A tyrosine on one of the target's helices lies at the heart of this site, with aliphatic side chains on one hand and a histidine and a glutamine on the other. The target is an O-methyltransferase from leotiomyceta, and the binder is a 63-residue miniprotein. All structures and binding outcomes here are computed predictions; none is measured at the bench.

Target sequence: MRDKFIALDQDKCHFIYQLCFATGAKTIVEAGTSYGVSTIYLALAVASNIATFGGVGKVIGTEHEPGKAAQARRYWEECGSSIGDVIELREGDLLETLRHDLGTIDMLLLDIWAPLALPVLKLVQPAMRSGAVVITDNTSGASARYKDLLGYLRAPDSGFRNLTLPYSKGLEMSVYLPNQTQ

Starting binder: MTFGELDKKVYKAYRENGFSEEELKDYTRKALKKYFPGLSKDELKVEMAAIFIQVKKQYEDEQ

A model of the two together, with the target as the first chain:
Amino acid sequence: MRDKFIALDQDKCHFIYQLCFATGAKTIVEAGTSYGVSTIYLALAVASNIATFGGVGKVIGTEHEPGKAAQARRYWEECGSSIGDVIELREGDLLETLRHDLGTIDMLLLDIWAPLALPVLKLVQPAMRSGAVVITDNTSGASARYKDLLGYLRAPDSGFRNLTLPYSKGLEMSVYLPNQTQ
Amino acid sequence: MTFGELDKKVYKAYRENGFSEEELKDYTRKALKKYFPGLSKDELKVEMAAIFIQVKKQYEDEQ
């Protein structure tokens, strides 16, 4: 297994931050927290949305490596309690930690090793509300490694409306609009 | 000035000056206040942390 540092570019972080405000997102899953950079933006937006619109919410982060998780928690502490209080970091194998207790998901960020992206989406999708957004990093730069995910998302009956944003190496935005014709 | 351009500016200064962590944070704070004066206190903290992590990681990767 090749574990790589996956960091979301800062311009992409700012896009996702704005998108959280535009959608009023309050519960977000971040697959691939790493050192917690994107997590900080998500947490600030979630905290603001809860303060503005009420209700409850959180950012569910995921990180397998204890050293990265420990460093991320230190960075979040430096940002203050309003940021840290809305983050729930689940350490370990995310295929296990994301199996339960997701609530209703407004947004899923996929910033992980590309072959894991589709399995993670399938774990989270049952909890995603209509109108929820999936963001996947590096989909043009690593399109071959994402072929299973992109094939699923782009299938006619998937329930996703997809847009490739022209950020470096691509950023895929997928809006979940499930077909209710069951 | 975009945030991406600021990241590059901070990285260049870090590499060229051999900043300590405290110097890097101080430089970054001053730059953020100069180029993005509308940031709230919480937003400033977030941008500070984001730039610090990315700049240090980029420096380590280039060593």

The binder docks mainly through its third helix, which crosses that tyrosine, Tyr41, and the target's Val37, Ile40, Leu44 and Tyr75, then reaches Phe5 in a target loop. Each mutant is built on and compared with the best design so far, the template.

I53K puts a lysine in helix 3, where Ile53 rests against the target's Val37 and Tyr75. The change is predicted to leave the binder far less able to bind. No reliable docked arrangement emerges, probably because a charge is costly to bury on this nonpolar patch.

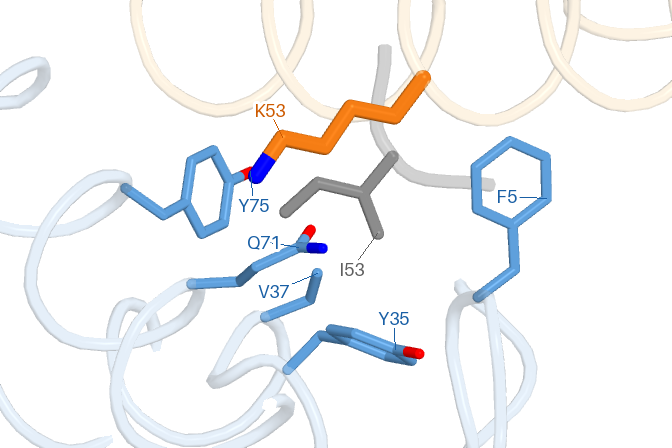
I53K, with the old side chain in gray, the new one in orange, and target residues including Val37 and Tyr75 in blue. Dashes in these pictures mark polar contacts in a single prediction; the text follows the consensus of the predictions, so the two can differ.

V10I enlarges Val10 in helix 1, which has no lasting contact with the target. The mutant keeps its predicted affinity. Isoleucine does not engage the target either, which likely explains the indifference.

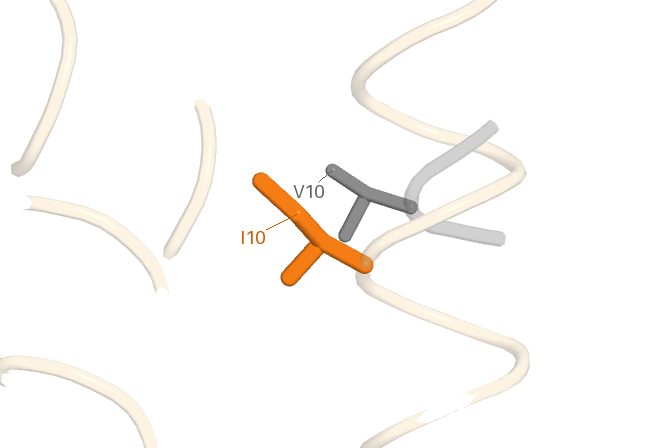
V10I, with no target residue near enough to draw.

I53M swaps the branched isoleucine against the target's Val37 and Tyr75 for a longer, flexible chain. This mutant is modelled to bind more loosely, though the loss is smaller than with lysine. Its placement is again uncertain, suggesting that the patch needs the right shape as well as nonpolar character.

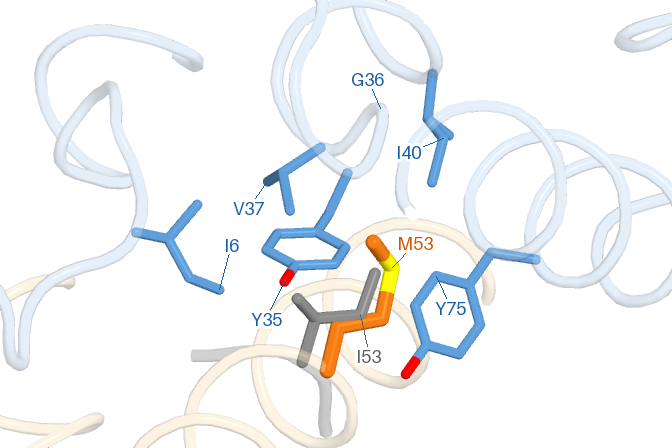
I53M beside the target's Tyr35, Val37, Ile40 and Tyr75.

F52V removes a helix 3 ring that leans on the target's Tyr75. The binder is expected to remain about as able to bind. Valine makes no persistent contact, so the ring seems to contribute little.

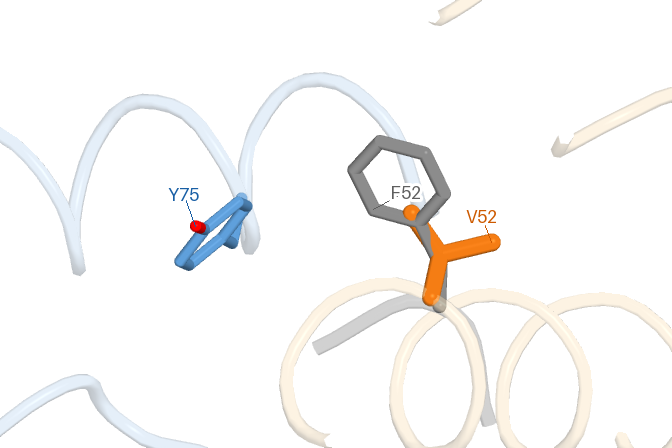
F52V beside the target's Tyr75.

D42S replaces Asp42, which lies against the target's Leu44 near the start of helix 3. Computed affinity holds about level. Serine only grazes Leu44, the binder's Lys25 loses its salt bridge to target Glu78, and its Phe52 leaves target Tyr75, so these contacts look peripheral.

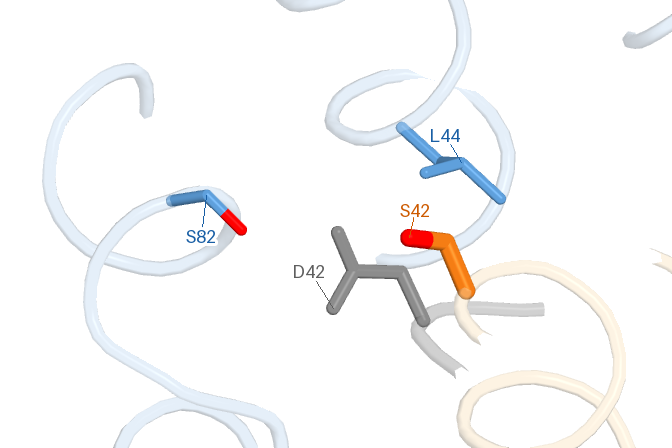
D42S near the target's Leu44 and Ser82.

Q54M alters Gln54 in helix 3, which just brushes the target's Leu8, Gln10 and Val37. The mutant is predicted to bind much like the template. Methionine settles against target Ala7, Gln10 and Val37, but that packing alone apparently brings no net benefit.

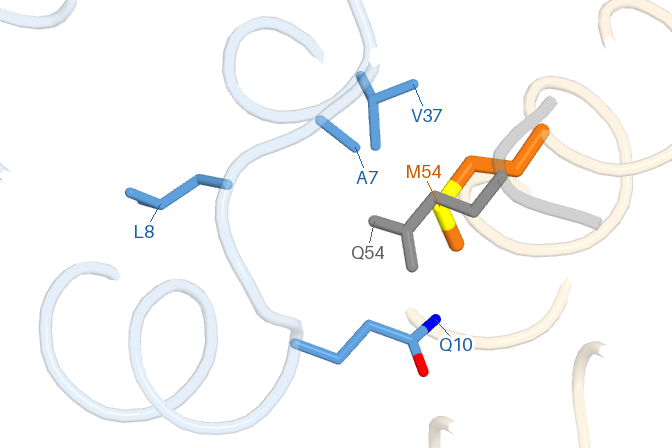
Q54M among the target's Ala7, Leu8, Gln10 and Val37.

I51Y places a ring in helix 3 where Ile51 scarcely reaches the target's Gln10. This leaves the modelled ability to bind about the same. Tyrosine does meet Gln10, while the salt bridge from binder Lys25 to target Glu78 disappears; neither difference appears to matter much.

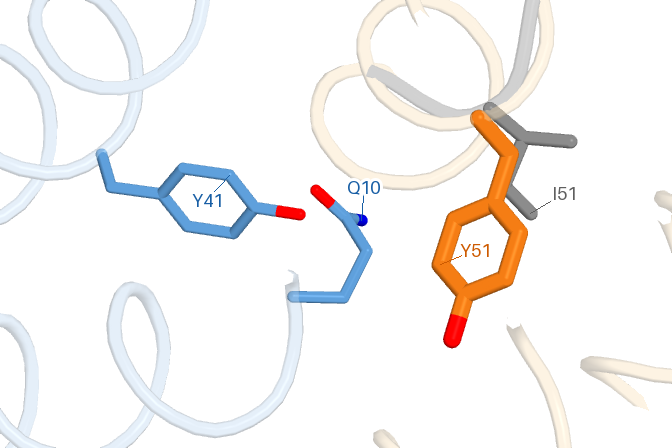
I51Y near the target's Gln10 and Tyr41.

K57F replaces Lys57, which lies along the target's Phe5 late in helix 3. The binder roughly keeps its predicted affinity. The ring touches target Phe5 and Tyr35, and binder Gln54 closes on target Val37, yet more nonpolar contact seems insufficient here.

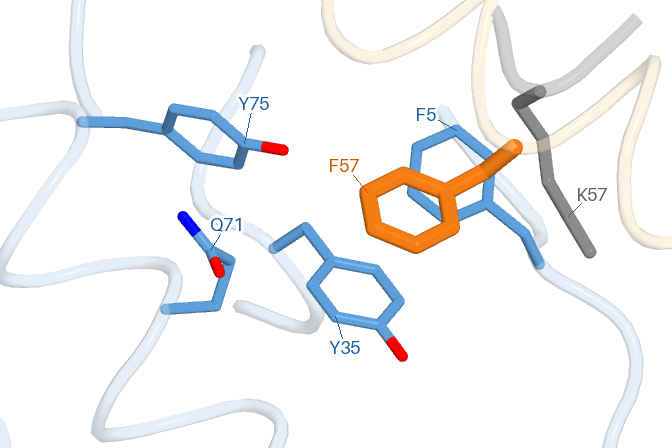
K57F among the target's Phe5, Tyr35 and Tyr75.

K57H exchanges the same lysine on the target's Phe5 for a small, polar ring. This mutant is predicted to bind far more tightly and becomes the template. His57 nestles among target Phe5, Tyr35 and Tyr75 and hydrogen-bonds to Tyr75, while binder Asp61 gains a hydrogen bond to the Phe5 backbone. Since phenylalanine brings no gain, I suspect histidine's compact size and hydrogen bonding make the difference.

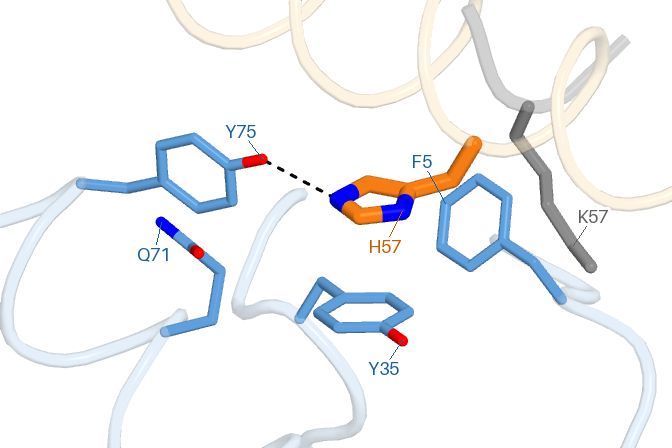
K57H among the target's Phe5, Tyr35 and Tyr75.

Q54Y revisits Gln54, which in this template touches the target's Phe5, Ala7 and Val37 and hydrogen-bonds to its Gln10 and Leu8 backbone. The change is expected to leave the binder better able to bind, and is carried forward. Tyr54 hydrogen-bonds to the backbone of target Leu8 and Gln10 and lies against Gln10 and Val37. Binder Glu47 also gains a hydrogen bond to Gln10, and binder Gln58 meets Phe5. A rigid ring with a polar tip may offer what methionine cannot, although the two sit in different templates.

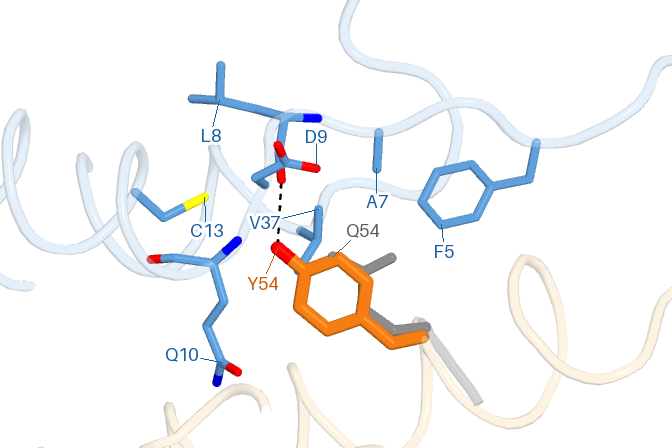
Q54Y beside the target's Leu8, Asp9, Gln10 and Val37.

E43F removes a helix 3 glutamate that hydrogen-bonds to the target's Tyr17. Predicted affinity stays about where it is. The ring contacts target His14, Tyr17, Tyr41 and Leu44, and binder Asp7 and Lys45 gain hydrogen bonds, but binder Glu47 stops packing against His14 and Tyr41. The gains and losses may cancel.

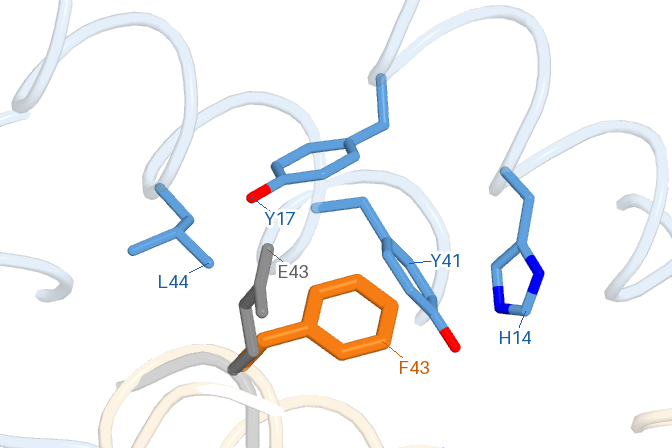
E43F among the target's His14, Tyr17, Tyr41 and Leu44.

E47F acts one turn along, where Glu47 hydrogen-bonds to the target's Gln10, His14 and Tyr41 and presses against both rings. The mutant is modelled to bind more tightly and becomes the template. Phe47 lies on target Tyr17 and Tyr41; in helix 1, binder Phe3 now reaches Tyr41 and binder Asp7 engages Gln10. The binder's Lys25 salt bridge goes, as does some packing by its Val46 and Phe52. Plausibly, this aromatic surface suits a ring better than a carboxylate that must shed water.

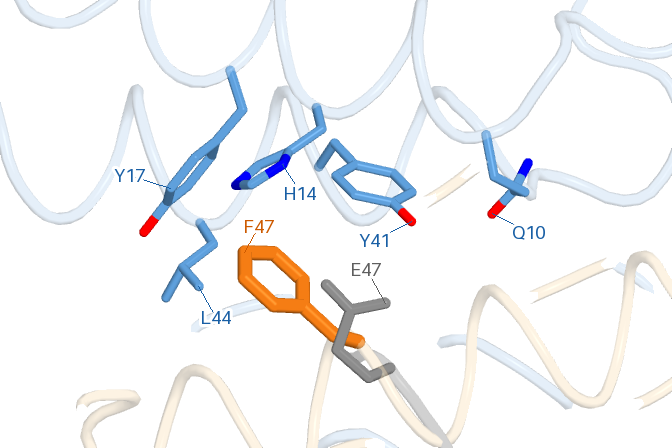
E47F among the target's Gln10, His14, Tyr17 and Tyr41.

D7L puts a similarly sized nonpolar residue where Asp7 touches the target's Gln10 and hydrogen-bonds to its backbone. This is predicted to leave the binder far less able to bind. Leucine still touches Gln10 but cannot make the bond. The binder also loses the hydrogen bonds from its Lys45 and Tyr54 to target Cys79 and Asp9, respectively, and its Ile51 leaves Gln10. The aspartate may therefore help seat the whole binder.

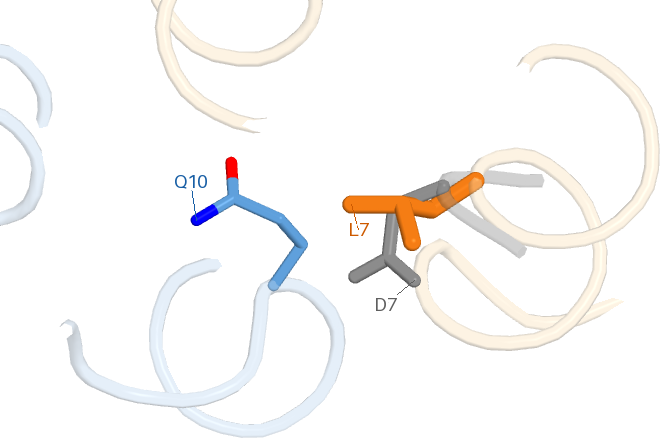
D7L beside the target's Gln10.

D61Y replaces Asp61, near the end of helix 3, which contacts the target's Lys4 and Phe5 and hydrogen-bonds to the Phe5 backbone. The mutant retains about the same computed affinity. Tyrosine preserves the packing without the bond, so either that bond is worth little or the ring compensates.

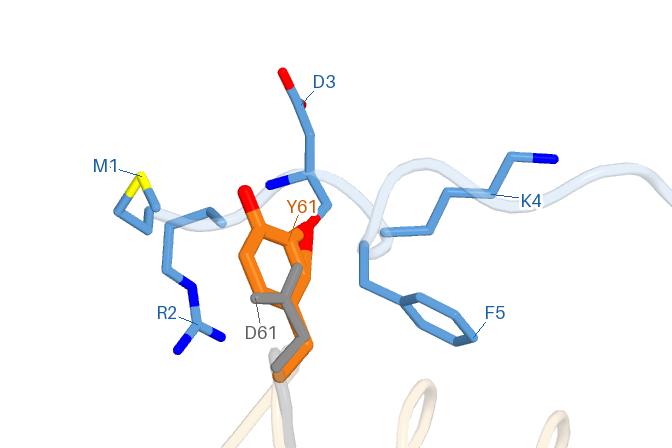
D61Y beside the target's Asp3, Lys4 and Phe5.

F3M takes away the helix 1 ring resting on the target's Gln10, His14 and Tyr41. This version is expected to bind much as the template does. Methionine holds on to Gln10 and His14, and binder Phe47 picks up His14, perhaps offsetting the lost Tyr41 contact.

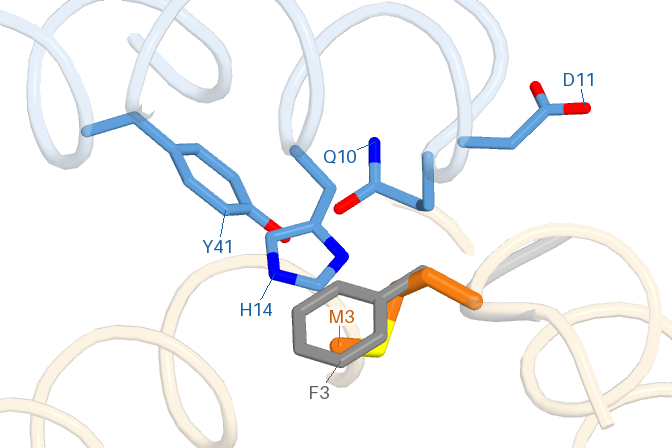
F3M near the target's Gln10, His14 and Tyr41.

A50I adds bulk midway along helix 3, where Ala50 faces the target's Ile40 and Tyr41. The binder is predicted to become less able to bind, so alanine stays. Isoleucine touches the same residues, but the binder's Thr2, Phe3 and Gly4 now hydrogen-bond to target Asp11. Meanwhile Phe3 leaves target Gln10 and Tyr41, and binder Asp7 loses its bond to the Gln10 backbone. The larger side chain probably nudges the binder out of its seat.

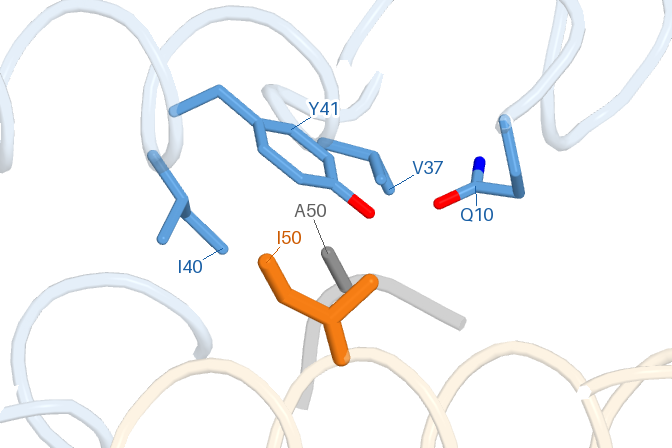
A50I against the target's Val37, Ile40 and Tyr41.

The best design is E47F+Q54Y+K57H, which has a confidently modelled interface and is predicted to bind far better than the start.

Its sequence: MTFGELDKKVYKAYRENGFSEEELKDYTRKALKKYFPGLSKDELKVFMAAIFIYVKHQYEDEQ

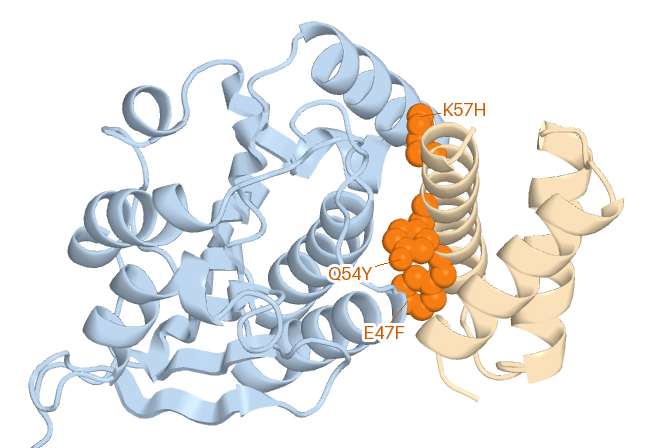
The final complex, with the target in pale blue, the binder in pale orange and the E47F+Q54Y+K57H side chains as orange spheres.

The predictions favor a helix 3 that meets the target's rings and exposed backbone with rings of its own. That means phenylalanine at binder position 47 against target Tyr17 and Tyr41, tyrosine at 54 to pack and hydrogen-bond around target Asp9, and histidine at 57 among target Phe5, Tyr35 and Tyr75. Between these, they favor the binder's small Ala50 and branched, nonpolar Ile53, with its Asp7 holding the target's Gln10 backbone from helix 1. Binder positions 3, 10, 42, 43, 51, 52 and 61 tolerate the replacements tried, and extra contact alone does not ensure a predicted gain. The things to avoid are bulk at 50, a charged or long, flexible chain at 53, and a nonpolar residue at 7.